Q: What surface of the target does the binder cover?

A: A mostly helical face of an XRE family transcriptional regulator, along with part of a loop near the start of the chain. The binder is a nanobody. All the structures and binding outcomes here come from computed models of the complex, not from measurements.

Q: Here is the target sequence: MSTIILMEPRRAADCGQQLKFIAEALNLRQIDLAHVYQIDRQDLGKAYHGQKMIPARCVHAHMLLLELAHRRVTSQEVA

And here is the starting nanobody, numbered sequentially rather than by an antibody scheme: EVQLLESGGGEVQPGGSLRLSCAASGFTGPILAMSWYRQAPGKQREWVSTIFLSGRTGYAESVKGRFTISRDNAKNTLYLQMSSLRAEDTAVYYCAASTLPSGDISNIVDTLRIYWGQGTLVTVKP

Modelled complex:
């Protein structure tokens, strides 16, 4: 079983884990994520630390970043 | 110019079915992901489903098992097959699509583009 949930987040803690995975896999800072999601830095920081959910309007971008992060990790493992 | 044009909305009885379409045109690069959103009167727009270029899908819990997202990559057309419709499914349904023109993930902050359609109305009669 994967250590990262590759589905839409249902809980703030899962959302935070996904954001950390995205950031690490794609080499993005929290300010970069805030820009992609079009939300302010403080709201992104709360989501990053598992304190709140990302807004519903951000789910499309979030799912895309999660897919891209997963592909980068698995592509490097298959080499 | 990029365009997303939804169609297939209409009135339907509870328990009925509808198929929505979203025709995408004008994209210069691959469409990496496509989504359906919906917005009921007086409510915030909510995510319904996403399909990726790979074919992997995701669904909101409220529609899982009743809605099926699919995509025809040759036609750049997104579909949403809705069944077992309920009054709470009444909403304007929006298509969203994203592309990454450079194809380079390291430029995603500057190059990711997300486009929206104008919506198609689905009404489930009381």
């Amino acid at each position: 079983m994967s250590t990262i949930i590759l589905m839409e987040p249902r809980r703030a803690a899962d959302c935070g884990q996904q954001l950390k995975f995205i950031a690490e896999a794609l080499n993005l800072r929290q300010i970069d994520l805030a820009h992609v999601y079009q939300i302010d830095r403080q709201d992104l920081g709360k989501a990053y630390h598992g304190q709140k959910m990302i807004p519903a309007r951000c789910v499309h971008a979030h799912m895309l970043l999660l897919e891209l992060a997963h592909r980068r990790v698995t592509s490097q493992e298959v080499a | 110019e990029v365009q997303l044009l939804e169609s297939g909305g209409g009135e339907v009885q509870p328990g009925g079915s509808l198929r929505l379409s979203c025709a995408a045109s004008g994209f210069t690069g691959p469409i990496l992901a496509m989504s359906w959103y919906r917005q009921a009167p007086g409510k915030q727009r909510e995510w319904v489903s996403t399909i990726f270029l790979s074919g992997r899908t995701g669904y909101a819990e409220s529609v899982k098992g009743r809605f099926t997202i699919s995509r025809d990559n040759a036609k750049n057309t997104l579909y949403l097959q809705m069944s077992s419709l309920r009054a709470e499914d009444t909403a304007v349904y929006y298509c969203a699509a994203s592309t990454l023109p450079s194809g380079d993930i390291s430029n995603i902050v500057d190059t990711l583009r997300i486009y929206w359609g104008q919506g198609t109305l689905v009404t489930v009669k009381p």

The first trial combines M34T, R56K and Y59N. Binder Arg56, in CDR2, forms a salt bridge with target Glu67, rests against target Leu6 and hydrogen-bonds to its backbone. Binder Met34 and Tyr59 only graze target His60 and Glu8, respectively. Would this variant bind less well than the parent, meaning the best design so far?

A: Yes, it is predicted to bind far less well, and no reliable complex emerges. Lysine keeps the charge but may not reproduce arginine's hydrogen bonds, though any of the three edits could be responsible.

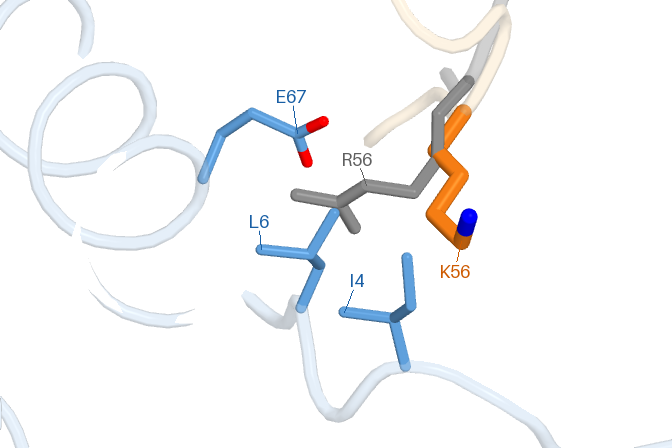
R56K beside target Ile4, Leu6 and Glu67, with the old side chain in gray, the new one in orange and target residues in blue. The close-ups each come from a single predicted structure, whose polar contacts are dashed; the text counts only contacts that most of the models share.

Q: Binder Ala96, in CDR3, just brushes target His60. Would binding be better or worse after A96S?

A: Worse, by the prediction, and the binder's placement becomes uncertain. A hydroxyl may be unwelcome here, but so faint a contact doesn't explain the loss.

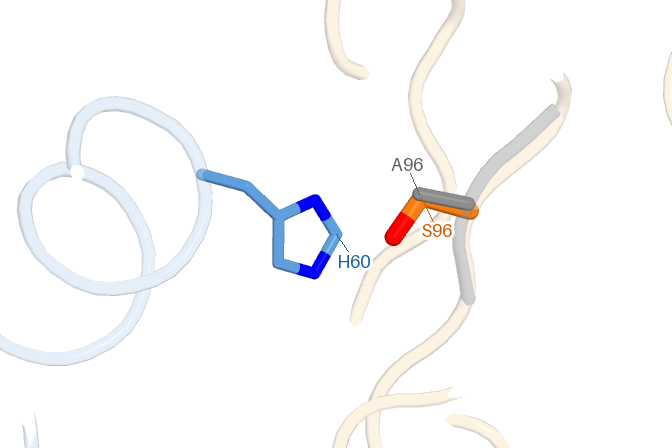
A96S beside target His60.

Q: Binder Ser98, also in CDR3, lies against target His60 and hydrogen-bonds to it. Does the S98L variant bind more tightly than the parent?

A: No, it is expected to bind far less tightly, with no dependable bound structure. Leucine cannot make that hydrogen bond, and its bulk probably crowds the histidine ring.

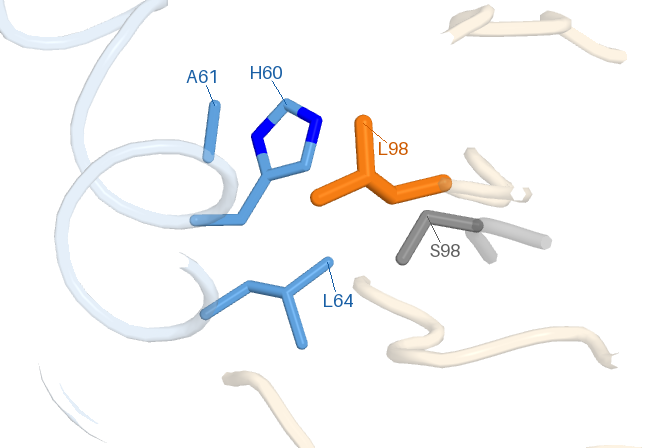
S98L with target His60, Ala61 and Leu64.

Q: Further along CDR3, binder Val109 touches target Asp32 and His35, and its backbone hydrogen-bonds to that histidine. Is V109M tolerated without loss of affinity?

A: No, predicted affinity drops, and the binder has no clear position on the target. The longer methionine may not fit where the backbone comes so close.

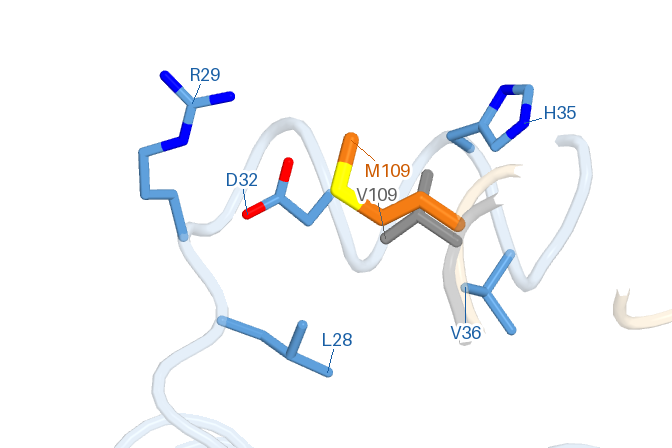
V109M with target Leu28, Asp32, His35 and Val36.

Q: V109A shrinks that residue instead, together with L32G and S54G. Binder Leu32, in CDR1, leans on target Leu64, and binder Ser54, in CDR2, hydrogen-bonds to target Glu67. Does this set improve binding?

A: No, modelled binding stays about the same, so the starting design remains the parent. Binder Ala109 keeps valine's contacts, suggesting that a small side chain suffices. The glycines hardly reach the target, and binder Ile108 leaves target Leu65. Binder Leu100 and Pro101 now meet target Leu68, which may compensate.

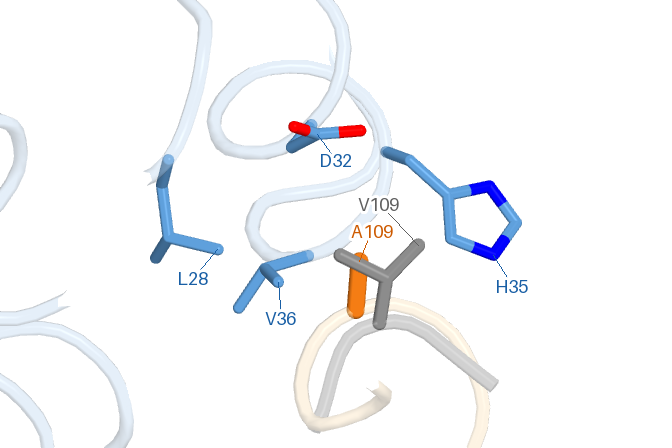
V109A with target Leu28, Asp32, His35 and Val36.

Q: Next come S35T, A96S and S98T. Binder Ser35, in CDR1, touches and hydrogen-bonds to target His60 just as binder Ser98 does, while binder Ala96 skims it. Would this variant bind less well than the parent?

A: Yes, far less well in the prediction, which gives no trustworthy complex. Threonine keeps the hydroxyl, but its added methyl may crowd the histidine. A96S was already unfavorable alone, and the effects of the two threonines can't be separated.

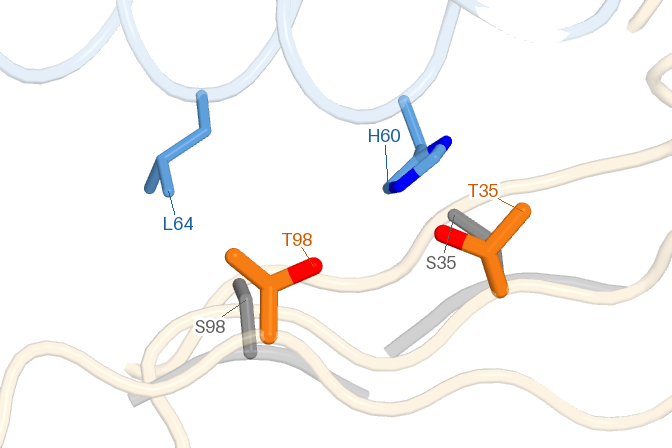
S98T and S35T with target His60 and Leu64.

Q: Now take R56K, A97G and L112W. Binder Arg56 holds target Leu6 and Glu67. In CDR3, Ala97 grazes target His60 and Leu112 sits against target Leu64. Would binding be better or worse afterward?

A: Worse, apparently, and the model cannot place the binder with confidence. Tryptophan may be too large, or glycine may loosen the loop. R56K has now appeared in two unfavorable sets, but neither isolates it.

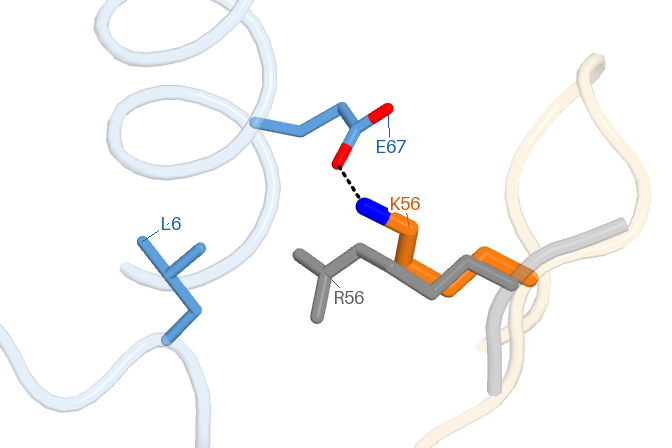
R56K with target Leu6 and Glu67.

Q: L32E puts a negative charge where binder Leu32 touches target Leu64. Does this variant bind more tightly than the parent?

A: Yes, it is predicted to bind more tightly, and it becomes the parent. Binder Glu32 forms a salt bridge with target Arg71, and binder Leu100 gains contact with target Leu68. Pairing with the arginine plausibly helps, though the benefit could also come from the added hydrophobic packing.

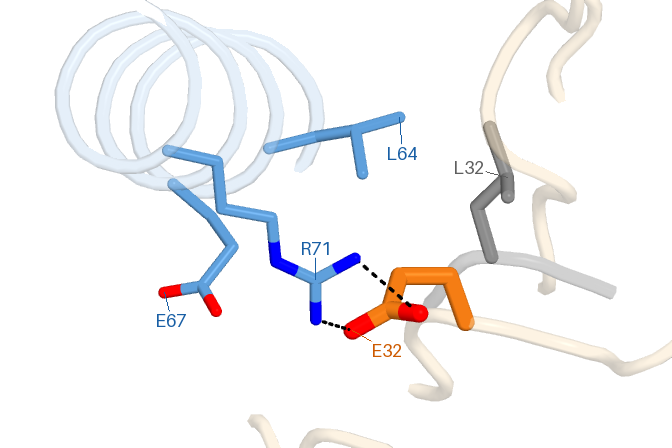
L32E with target Leu64, Glu67 and Arg71.

Q: E32P removes that partner of target Arg71. It comes with S102D and G103S, at CDR3 positions that have no lasting contact with the target. Is the set tolerated without loss of affinity?

A: Yes, computed affinity is about unchanged, and the parent is kept. Binder Pro32 rests on target Leu64, the two new CDR3 residues still don't engage, and binder Ile108 loses target Leu28. The salt bridge seems replaceable, perhaps by proline's compact nonpolar contact.

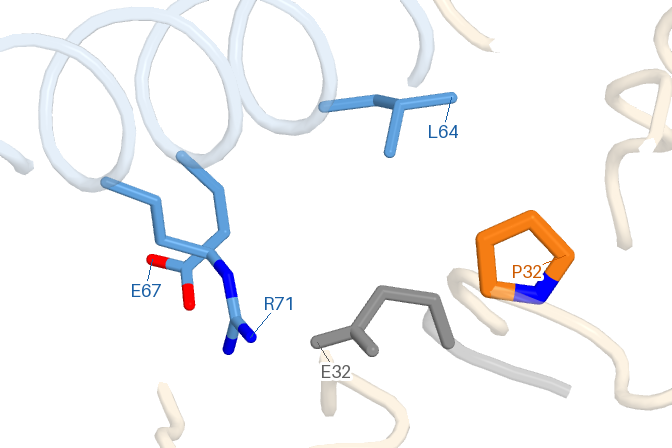
E32P with target Leu64, Glu67 and Arg71.

Q: What about E32L, S98N and L100F? In the parent, Glu32 pairs with target Arg71, Ser98 hydrogen-bonds to target His60, and Leu100 touches target Leu68. Do these edits make it bind better?

A: No, it is predicted to bind far worse, with no convincing bound arrangement. E32L undoes a favorable edit, and phenylalanine adds bulk. Asparagine can hydrogen-bond but may be too big for serine's place. How the loss divides among them is unclear.

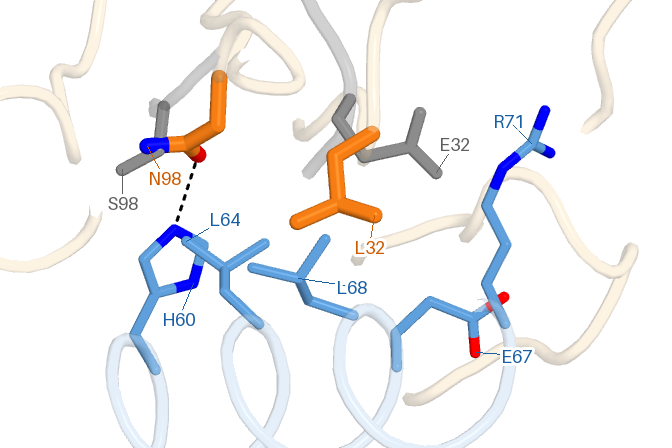
E32L and S98N with target His60, Leu64, Glu67, Leu68 and Arg71.

Q: Binder Ile108, in CDR3, nestles against target Leu28 and Leu65. Would the I108V variant bind less well than the parent?

A: No, it is expected to bind about as well, and the edit isn't carried forward from this trial. Valine reaches both leucines, so isoleucine's extra carbon seems to add little.

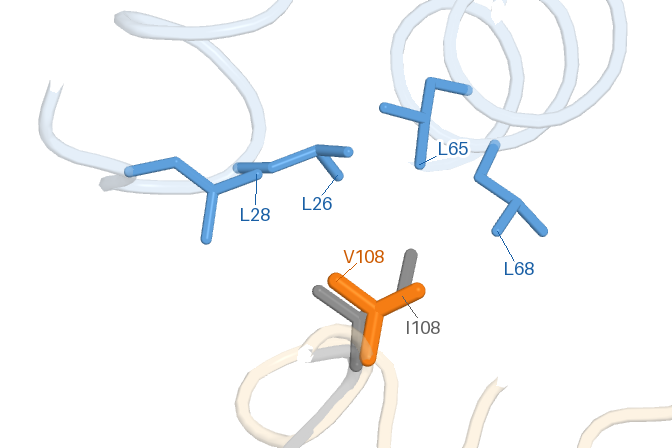
I108V with target Leu26, Leu28, Leu65 and Leu68.

Q: Back at binder Ser98, with its hydrogen bond to target His60, would binding be better or worse after S98Y?

A: Far worse, according to the model, which finds no reliable placement. Tyrosine has a hydroxyl, but at the far end of a large ring. Together with the leucine, threonine and asparagine variants, this suggests there is room only for something as small as serine.

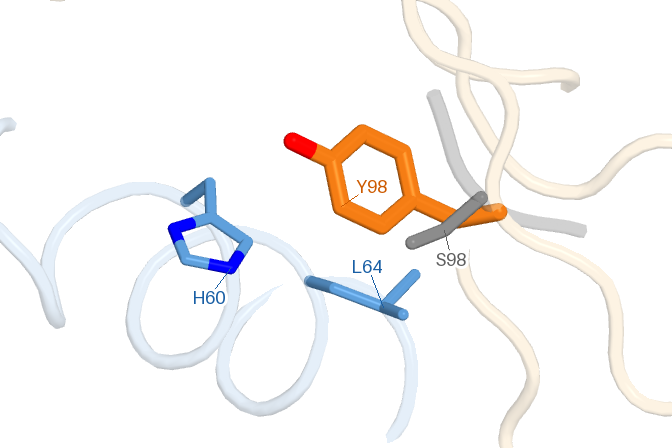
S98Y with target His60 and Leu64.

Q: Next are F52V, G58A and P101T. Binder Phe52, in CDR2, lies across target Met63, Leu64 and Glu67. Neither Gly58 in CDR2 nor Pro101 in CDR3 steadily touches the target in the parent. Does this variant bind more tightly?

A: Yes, far more tightly by prediction, and all three edits pass into the new parent. Binder Val52 keeps target Met63 and Glu67, binder Ala58 now touches target Glu8 and Met63, and binder Thr101 makes no stable contact. In the binder's framework, Trp47 gains target Ala56 and Lys64 forms a salt bridge with target Glu8, while Tyr37 loses its hydrogen bond to the backbone of target His60. Removing a ring and adding a methyl nearby may let CDR2 settle more snugly around the methionine, but no single edit can take the credit.

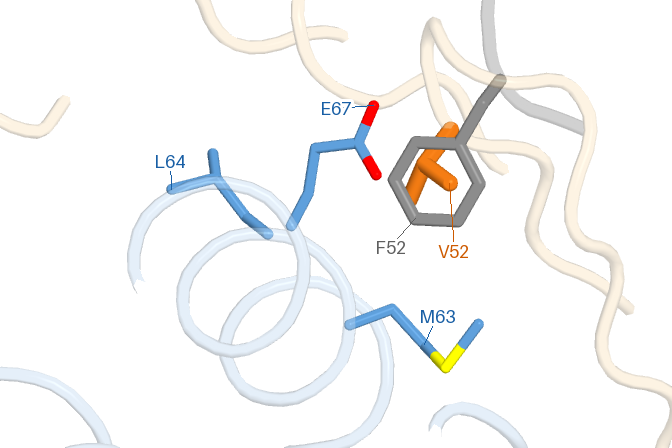
F52V with target Met63, Leu64 and Glu67.

Q: I105L, I108V and I114N all fall in CDR3. Binder Ile105 now touches target Leu68 and Arg72, binder Ile108 touches target Leu28, Leu65 and Leu68, and binder Ile114 touches target His60. Are they tolerated without loss of affinity?

A: Yes, and predicted affinity even improves, making this the parent. Binder Leu105 keeps both contacts and adds target Arg71. Binder Val108 retains only target Leu68, binder Asn114 has no steady partner, and binder Val109 stops packing against target His35. Leucine's shape may suit the long arginine side chains, but with so much packing lost, the contacts don't fully explain the gain.

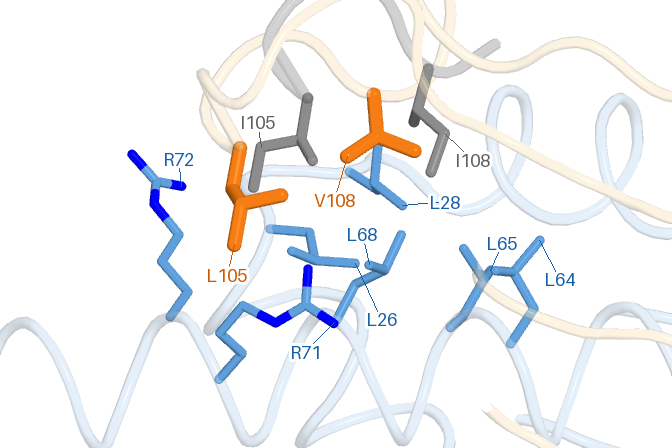
I105L and I108V with target Leu28, Leu65, Leu68, Arg71 and Arg72.

Q: Consider S35H, R56V and A97L. Binder Ser35 hydrogen-bonds to target His60, which binder Ala97 brushes, and binder Arg56 touches target Leu6 and pairs with target Glu67. Does binding go up?

A: No, predicted binding is far worse. Binder His35 touches target His60 without the hydrogen bond, binder Val56 only skims target Leu6, Met7 and Met63, and binder Leu97 makes no lasting contact. Binder Tyr37 also loses target His60 and its hydrogen bond to the backbone of target Arg57. Giving up polar anchors at two sites probably accounts for the drop.

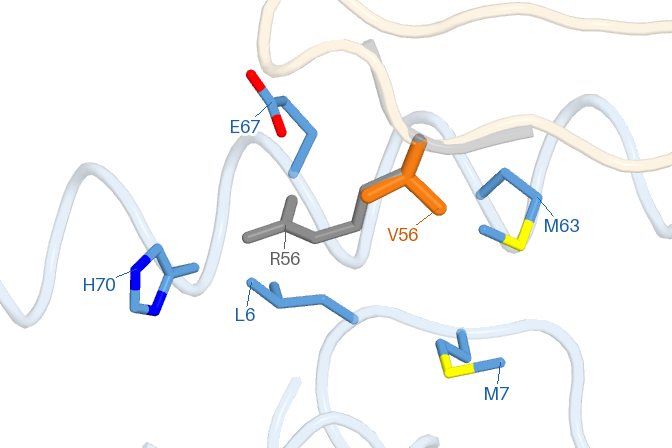
R56V with target Leu6, Met7, Met63 and Glu67.

Q: Binder Leu105 lies against target Leu68, Arg71 and Arg72. Would the L105D variant bind less well than the parent?

A: No, about as well in the model, and the parent keeps its leucine. Binder Asp105 still touches target Leu68 and forms a salt bridge with target Arg72. A close approach of like charges, binder Glu32 and target Glu67, also disappears. These gains may be offset by lost packing and the cost of stripping water from aspartate.

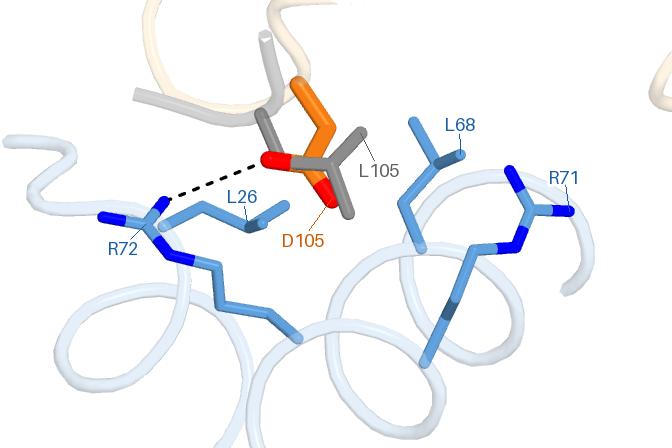
L105D with target Leu26, Leu68, Arg71 and Arg72.

Q: Now A33S, R56E and L100M. Binder Ala33, in CDR1, touches target Leu64, binder Arg56 engages target Leu6 and Glu67, and binder Leu100 touches target Leu68. Would binding be better or worse?

A: It is predicted to be far worse. Binder Glu56 loses the salt bridge and only grazes the target, binder Ser33 scarcely reaches target Leu64, and binder Met100 keeps target Leu68. Binder Ser35 lets go of target His60, and binder Tyr37 trades its hydrogen bond to the backbone of target Arg57 for one to that histidine. Binder Thr50 and Val108 pick up target His60 and Leu26, respectively. Reversing the charge opposite target Glu67 is a likely cause, though it isn't isolated.

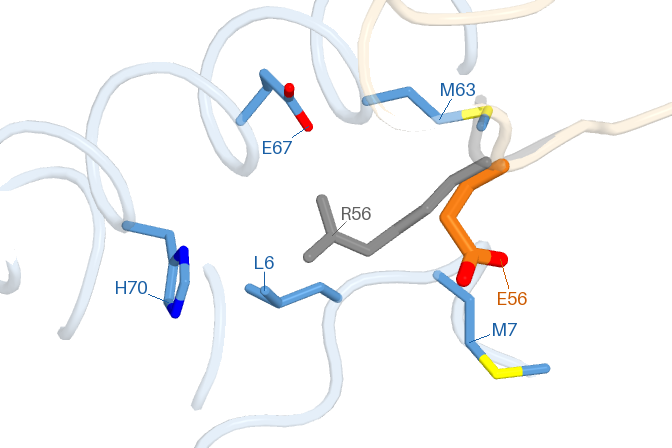
R56E with target Leu6, Met7, Met63 and Glu67.

Q: Which design comes out best overall?

A: The one carrying L32E, F52V, G58A, P101T, I105L, I108V and I114N. It is predicted to bind far better than the start, and its interface is modelled with confidence.

Its sequence is: EVQLLESGGGEVQPGGSLRLSCAASGFTGPIEAMSWYRQAPGKQREWVSTIVLSGRTAYAESVKGRFTISRDNAKNTLYLQMSSLRAEDTAVYYCAASTLTSGDLSNVVDTLRNYWGQGTLVTVKP

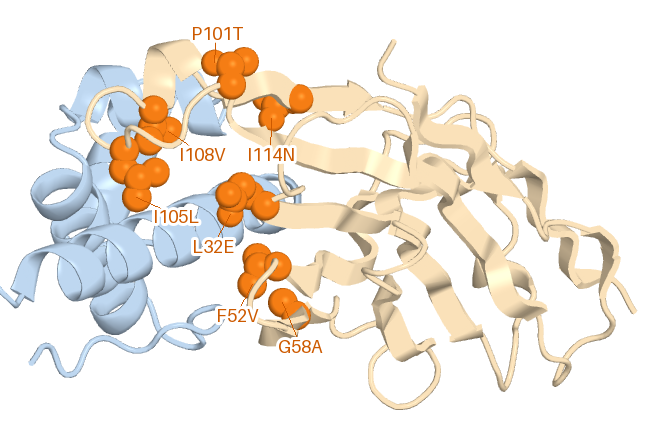
The whole final complex, with the target in pale blue, the binder in pale orange and the side chains that differ from the start as orange spheres.

Q: So what does this target want from a binder?

A: The predictions favor small hydrogen-bonding side chains around target His60, namely binder Ser35 and Ser98, with framework Tyr37 and Trp47 covering the neighboring surface. They favor compact nonpolar residues against target Met63, as in the jointly introduced binder Val52 and Ala58. Target Glu67 is met by binder Ser54 and Arg56, and every variant lacking that arginine fares worse, although each has other edits too.

Target Leu64 and Leu68 take nonpolar cover from binder Ala33, Leu100, Leu105, Val108 and Leu112. There is more freedom near target Arg71 and Arg72, where either an acid or a nonpolar contact can serve: glutamate or, apparently, proline at binder position 32, and leucine or aspartate at 105.

On the binder, the predictions argue against enlarging Ser98, putting serine at 96 or placing a long side chain at 109. Less directly, they also argue against enlarging Ser35 or replacing Arg56.